The target is the S23 ribosomal protein from Bacteroidota.

Target sequence: MTHNFKELKIWQLGLEIARLSYKVTRTFPDEEKYVLTSQIRRAAISIPSNIAEGSGRSTDSQFCHFLDISLGSSCELETQMILAFEFNYFDKTHFETFNELIGEFRRRTRSFKSKLQNQTR

Starting minibinder: MKLSKKEKEELKKKLFNAQEKPVEAAEEIAEDYQKEQGPSLDVLEFFFQLYKAADKFQQALEKL

Predicted complex (target, then binder):
């Protein structure tokens, strides 16, 4: 089964997370460009990319696998953003926004995944 | 003639900065637009493609 991933709230939230991550990392020190900045940006785009990839797969079970990969990328991104915040690379307001988006993303993704698993029994 | 390690690092910084400017400009324009017009799936799709392209650019930089 295929899904129109652009209409999925989880994909849209993933993009919001990615946009915030790009905005925040733009001000990181030059020495981070190939380390923390690039790692954050790669983890961030992986979130919506894996949703899109899974939505094009032939089964809901395959889609759930890609949703798990996306959830994993969100944990990697959170770890990197916590570290960046502890280094004082960006402000508390952006960090609070990030935490809200990540929390909503995970809640909705787990709920969506549960619906797919009930359909596939 | 091969580039030295220092020359490669200087080139990577210049190319990274060149990629940053259009992304930053697009984000600013879209933020202004969305404040007036509201969220748009077309704008989200554009940024999805933009960030995927930026990651491919970054992967190429890492190979220098």
């Amino acid at each position: 089964m295929t899904h129109n991933f652009k209409e999925l709230k989880i994909w849209q939230l993933g993009l919001e997370i990615a946009r915030l991550s790009y905005k925040v990392t733009r001000t990181f020190p030059d020495e981070e460009k190939y380390v923390l900045t690039s790692q954050i940006r790669r983890a961030a785009i992986s979130i919506p990319s894996n949703i899109a990839e899974g939505s094009g797969r032939s089964t809901d079970s395959q889609f759930c696998h890609f949703l798990d990969i996306s959830l994993g990328s969100s944990c990697e991104l959170e770890t990197q953003m916590i570290l960046a915040f502890e280094f004082n690379y960006f402000d508390k307001t952006h960090f609070e926004t990030f935490n809200e988006l990540i929390g909503e993303f995970r809640r909705r993704t787990r709920s969506f995944k549960s619906k797919l698993q009930n359909q596939t029994r | 003639m091969k580039l030295s390690k220092k020359e490669k690092e200087e080139l990577k910084k210049k190319l990274f900065n060149a990629q940053e400017k259009p992304v930053e400009a697009a984000e600013e324009i879209a933020e202004d637009y969305q404040k007036e017009q509201g969220p748009s799936l077309d704008v989200l799709e554009f940024f999805f493609q933009l960030y995927k392209a930026a990651d491919k650019f970054q992967q190429a930089l890492e190979k220098l």

Every structure here is computed, and every statement about binding is inferred from those models rather than measured.

## Design 1

The starting binder is the first template, and E24P + E27L + Q34R alters its first helix. E24 packs against target R26, E27 forms a salt bridge with that arginine, and Q34 grazes target R19. Predicted affinity falls sharply, and no reliable pose emerges. Proline may distort the helix, leucine cannot keep the salt bridge, and arginine may repel R19, but these effects cannot be separated.

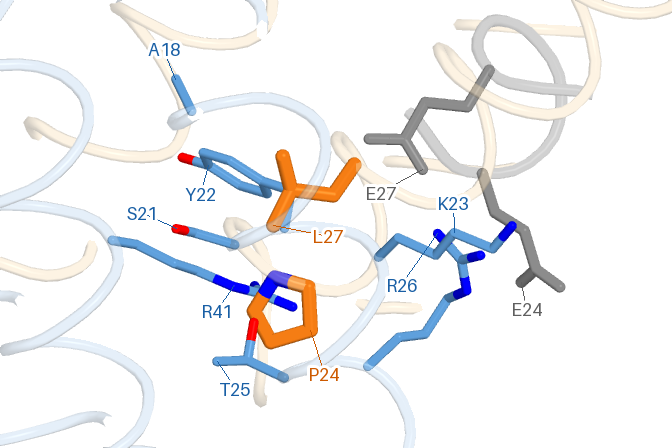
E27L and E24P overlaid on the template's pose near target Y22, K23 and R26, with old side chains gray, new ones orange and target residues blue. Throughout, dashed lines are the polar contacts of just the one model drawn; the discussion ignores those that don't recur across predictions.

## Design 2

K12M + F16Y + E27I also lies in helix 1. K12 rests on target Y34 and shares a backbone hydrogen bond with it, F16 lies against target K33, and E27 pairs with target R26. The result is a large fall in predicted affinity, with no dependable placement of the binder. Removing the E27 charge is a suspect again, though it never occurs alone.

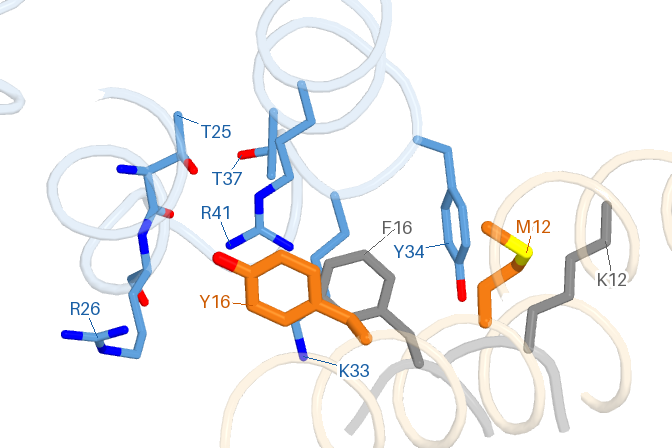
F16Y and K12M overlaid on the template's pose beside target K33, Y34 and T37.

## Design 3

E45D + A54E moves to helix 2, where E45 packs and forms a salt bridge with target K6, and A54 just reaches target Y22. Predicted affinity falls steeply, and the docking becomes uncertain. Aspartate keeps the charge with less reach, while glutamate at 54 may crowd the tyrosine.

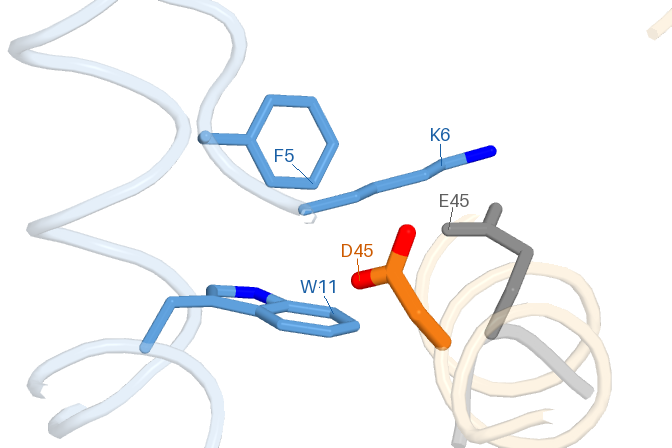
E45D with target F5, K6 and W11.

## Design 4

In E24A + F47I, both original residues lie against target arginines: E24 on R26 and F47 on R19. The model finds no convincing complex, and predicted affinity falls a long way. Alanine offers little surface and isoleucine lacks a flat ring, so both arginines may lose packing.

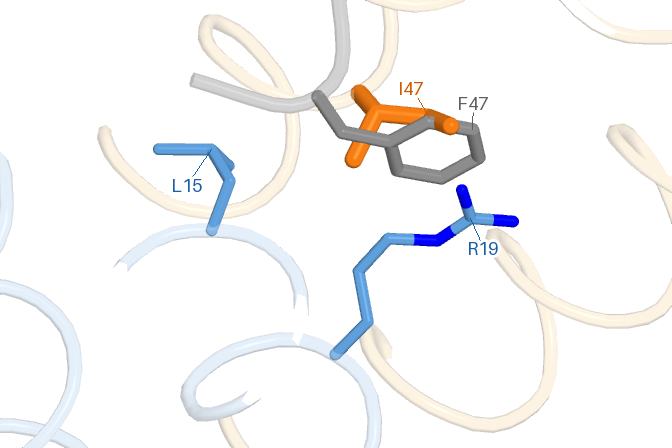
F47I overlaid on the template's pose near target L15 and R19.

## Design 5

L44I + D55G changes two helix 2 residues. L44 touches target Q12, while D55 forms a salt bridge with target R42 and packs against target I45. Predicted affinity falls heavily, leaving no trustworthy pose. Glycine removes the acid and tends to loosen helices, which seems the likelier cause, although isoleucine's different branching could also matter.

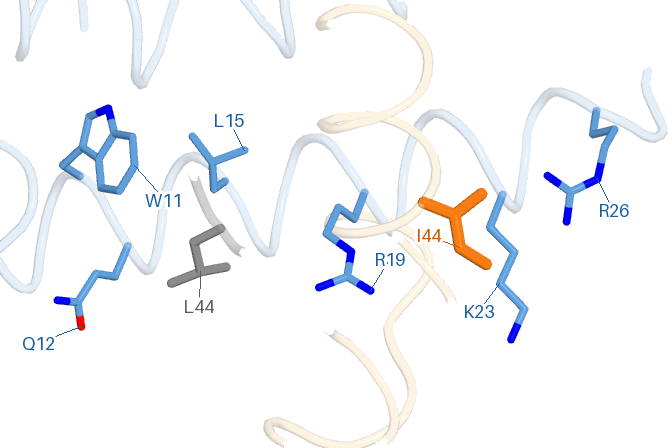
L44I overlaid on the template's pose near target W11, Q12 and L15.

## Design 6

Next is E20R + F48L. E20 forms a salt bridge with target R41, and F48 sits in a pocket lined by target F5, W11, L15, I45, P48, S49 and A52. A large fall in predicted affinity follows, and the binding mode is unresolved. Arginine would put positive charge beside R41, and leucine may underfill the pocket.

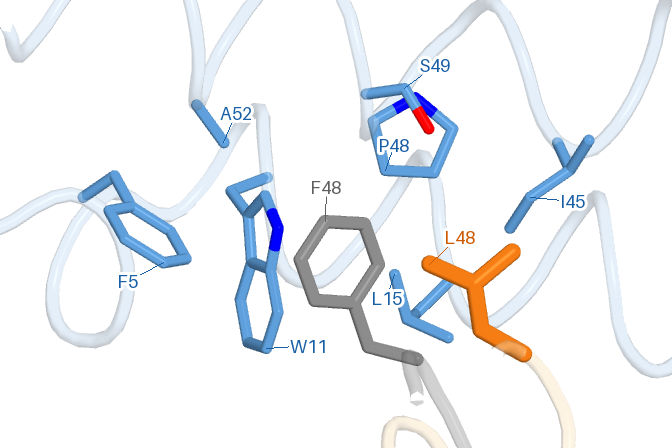
F48L overlaid on the template's pose among target F5, W11, L15, I45 and P48.

## Design 7

E24M + Q34E replaces the glutamate lying on target R26 and the glutamine at the edge of target R19. Predicted affinity rises, and this design becomes the template. M24 keeps the packing on R26, and E34 forms a new salt bridge with R19. The added charge pair is a plausible source of the gain, though methionine's long, flexible chain may also suit the arginine's aliphatic stem.

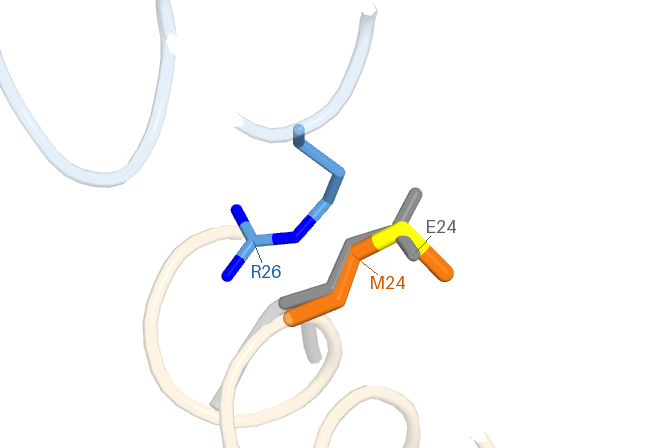
E24M beside target R26.

## Design 8

M24I + A30H + F48A spans both helices. M24 packs on target R26, A30 lightly brushes target R19, and F48 fills the pocket around target W11 and L15. Predicted affinity falls far below the template's, with no credible pose. Alanine would leave the pocket largely empty, probably the main cost, but the other substitutions may add to it.

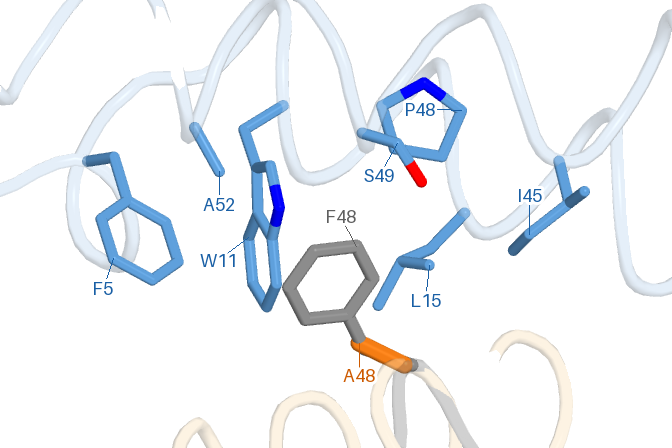
F48A in the pocket that includes target F5, W11, L15 and I45.

## Design 9

In the template for K13M + F47H, K13 packs on target Y34 and shares a backbone hydrogen bond with it, while F47 covers target R19. Predicted affinity falls. M13 keeps both interactions and also reaches target K33, and H47 still lies on R19. The contacts do not explain the loss; histidine's smaller, more polar ring may simply pack less well.

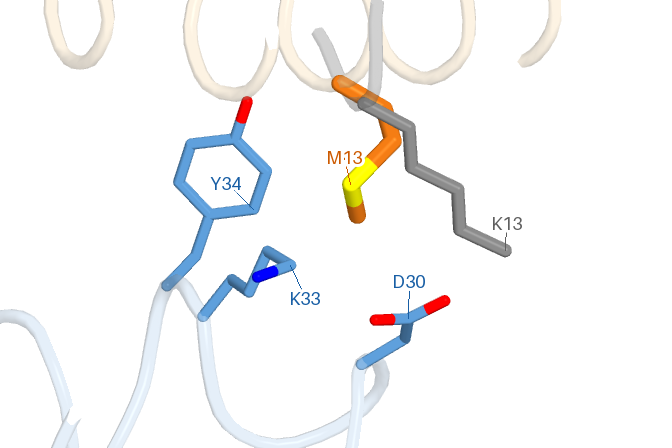
K13M near target D30, K33 and Y34.

## Design 10

F16R + E45Q + D55P alters the residues facing target K33, K6 and R42, respectively; the last two contacts are salt bridges. Here predicted affinity falls sharply and the binder has no settled position. Proline would remove the acid at 55 and could kink helix 2, while arginine at 16 may repel K33. Glutamine's own effect is hidden among these.

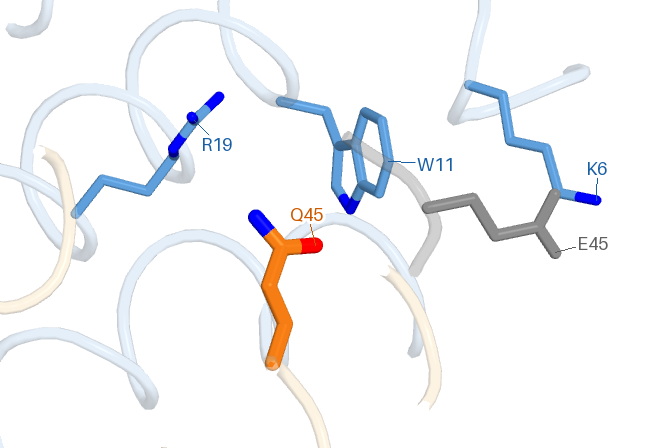
E45Q overlaid on the template's pose near target K6 and W11.

## Design 11

E20D + E27D + E45L changes three glutamates. In this template E20 bridges target R26 and R41, E27 pairs with target R26, and E45 pairs with target K6. Predicted affinity falls by a wide margin. D20 holds only R41, whereas D27 reaches both R26 and target R19. L45 packs on K6 and target W11, and binder L44 loses its contact with W11. Shorter acids and a competing leucine may together disturb the fit.

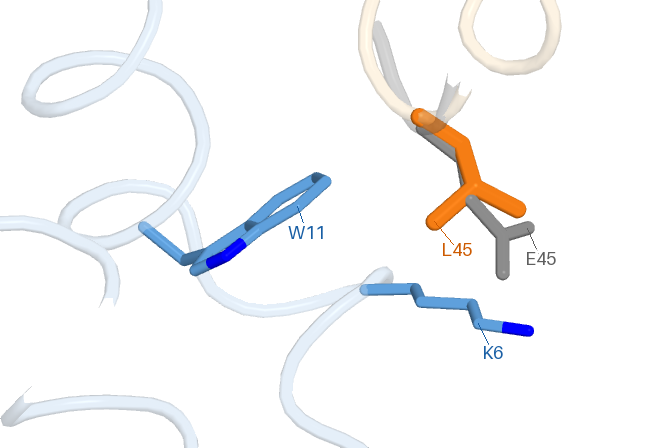
E45L with target K6 and W11.

## Design 12

E20M + F48I + D55E involves the acid between target R26 and R41, the pocket phenylalanine, and the acid paired with target R42. The fall in predicted affinity is large. M20 merely packs on R26, I48 leaves the pocket for target Y22, and E55 switches to R41. Binder K13, E45 and K52 also lose contacts. The binder appears to shift, perhaps because isoleucine cannot anchor it as the aromatic ring does.

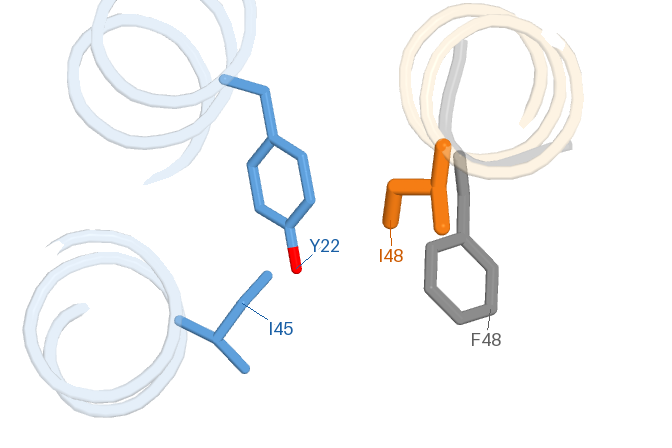
F48I near target Y22 and I45, with the template binder overlaid on the new pose.

## Design 13

With V23A + E34A + E45H, the residues replaced are V23, which skims target Y22 and R26, and the glutamates paired with target R19 and K6. Predicted affinity falls steeply, and no pose is well supported. Losing both salt bridges may be too costly, and the smaller residue at 23 could weaken local packing.

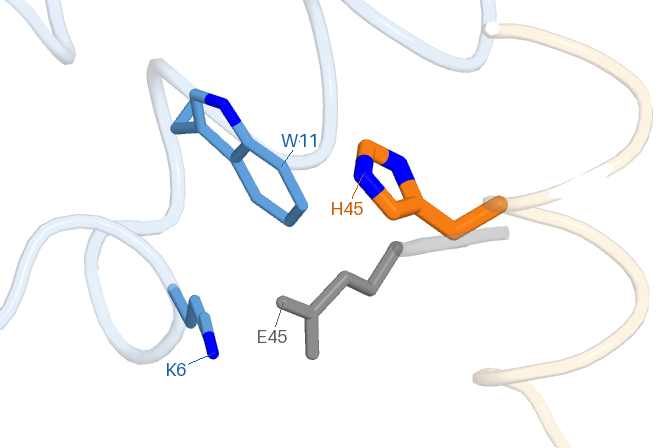
E45H overlaid on the template's pose beside target K6 and W11.

## Design 14

In E28K + E45N + L61I, only E45 has a steady target contact, its packing and salt bridge with K6. Predicted affinity rises, and all three substitutions pass into the template. N45 packs on K6 without the salt bridge, and K28 and I61 make no lasting target contact. Binder F16, L44 and D55 gain packing on target T37, L15 and R42, respectively. The helices may seat more closely, though no single substitution can be credited. The K6 salt bridge is evidently dispensable in this setting.

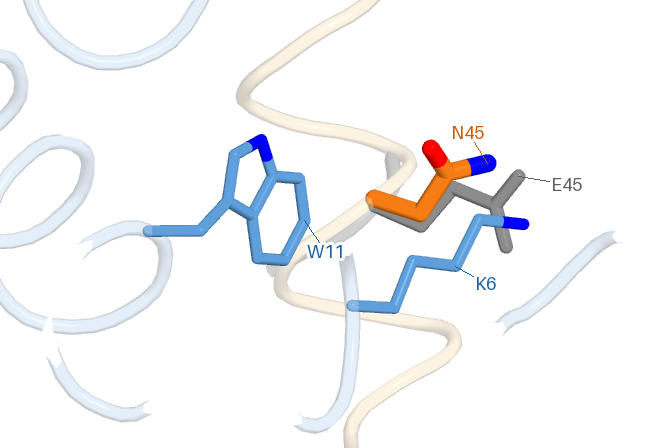
E45N with target K6 and W11.

## Design 15

N17F + L44R + Y51M comes next. N17 hardly reaches target K33, L44 packs on target W11, Q12 and L15, and Y51 lies among target A18, R19, Y22 and I45. Predicted affinity falls markedly. F17 packs on K33, and M51 keeps the tyrosine's partners. R44 retains only L15 and comes close to positively charged R19. Binder E20 loses target R26, and binder L41 loses Q12. Repulsion and poorer packing at 44 are likely contributors, as is the missing ring at 51.

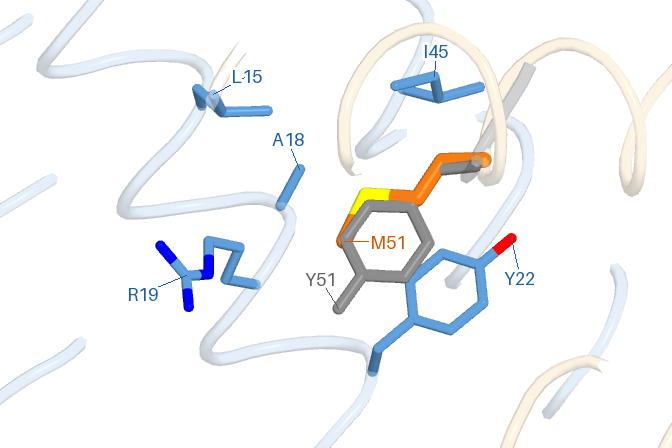
Y51M among target L15, A18, R19, Y22 and I45.

## Design 16

E20D + L41E + E62Q changes the acid bridging target R26 and R41, the leucine on target Q12, and an acid paired with target R42. Predicted affinity falls. D20 keeps both salt bridges this time, but E41 sits near the like charge of target E7. Q62 trades its salt bridge for a hydrogen bond to the backbone of target Y34. Packing on R42 passes from binder D55 to binder Q59. The charge changes at 41 and 62 are the likelier costs.

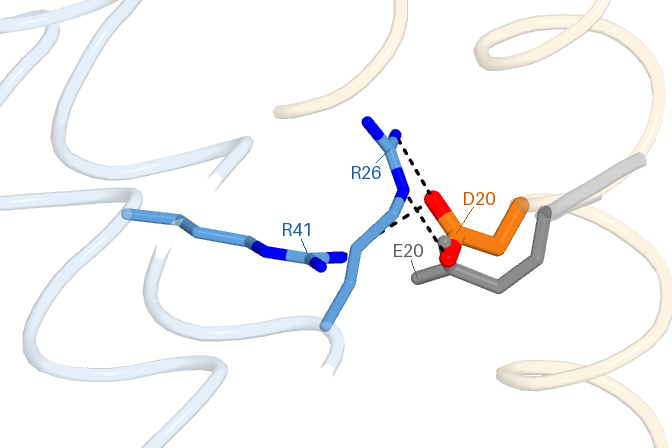
E20D with target R26 and R41.

## Design 17

L41E + Q58F + I61L replaces L41 on target Q12, Q58 on target S38, and I61, which has no steady partner. This time predicted affinity falls a long way. E41 again approaches target E7, F58 only grazes target Y22, R41 and R42, and L61 makes no lasting contact. Binder K12 gains a backbone hydrogen bond with target Y34, but the packing added in design 14 disappears. Repulsion at 41 fits both designs carrying it, while the other substitutions may unseat the helices further.

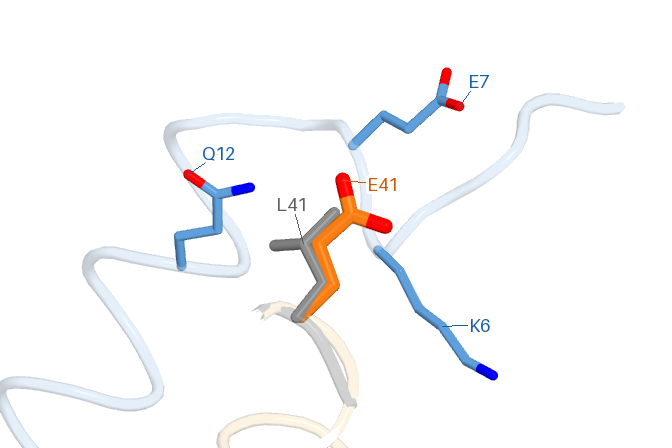
L41E near target K6, E7 and Q12.

## Design 18

L44F + F47A + E62L alters the leucine on target W11, Q12 and L15, the ring on target R19, and an acid paired with target R42. Predicted affinity falls sharply, and the complex cannot be modelled with confidence. Phenylalanine may be too bulky at 44, while the other substitutions strip away arginine contacts.

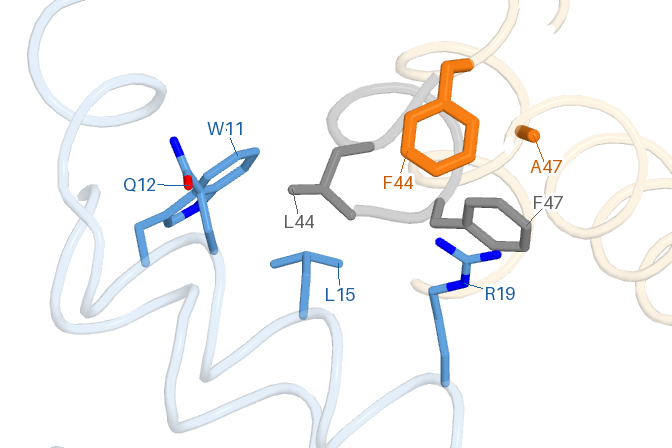
L44F and F47A overlaid on the template's pose near target W11, Q12, L15 and R19.

## What the predictions favor

The best binder is design 14, carrying E24M + E28K + Q34E + E45N + L61I. Its predicted affinity is far above the starting binder's, and its interface is modelled with confidence.

Final sequence: MKLSKKEKEELKKKLFNAQEKPVMAAEKIAEDYEKEQGPSLDVLNFFFQLYKAADKFQQAIEKL

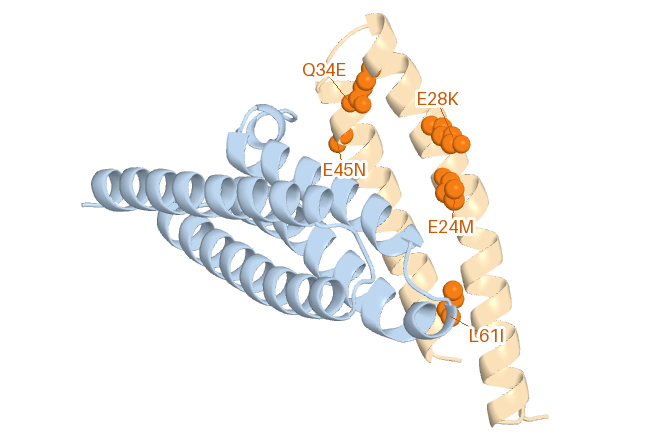
The whole final complex, with the target pale blue, the binder pale orange and side chains that differ from the start as orange spheres.

Every design combines substitutions, so individual preferences remain inferences. The predictions favor a hydrophobic center on helix 2. Binder F48 fills the pocket around target F5, W11, L15 and I45, and every design with a smaller residue there fares much worse. Aromatic F47 and Y51 lie against target R19, with Y51 also meeting target Y22. Leucines at binder positions 41 and 44 cover target Q12 and its surroundings.

Around this center, the models favor acids facing the target's arginines: binder E20 with R26 and R41, E27 with R26, E34 with R19, and D55 and E62 with R42. Binder M24 adds packing on target R26, while K13 and F16 hold the patch around target Y34. Position 45 can be neutral, although asparagine is the only replacement tried there that appears in an improved design.

The predictions argue against positive charge facing these arginines, an acid at binder position 41 near target E7, smaller replacements for the central aromatics, and proline or glycine within the contacting helices.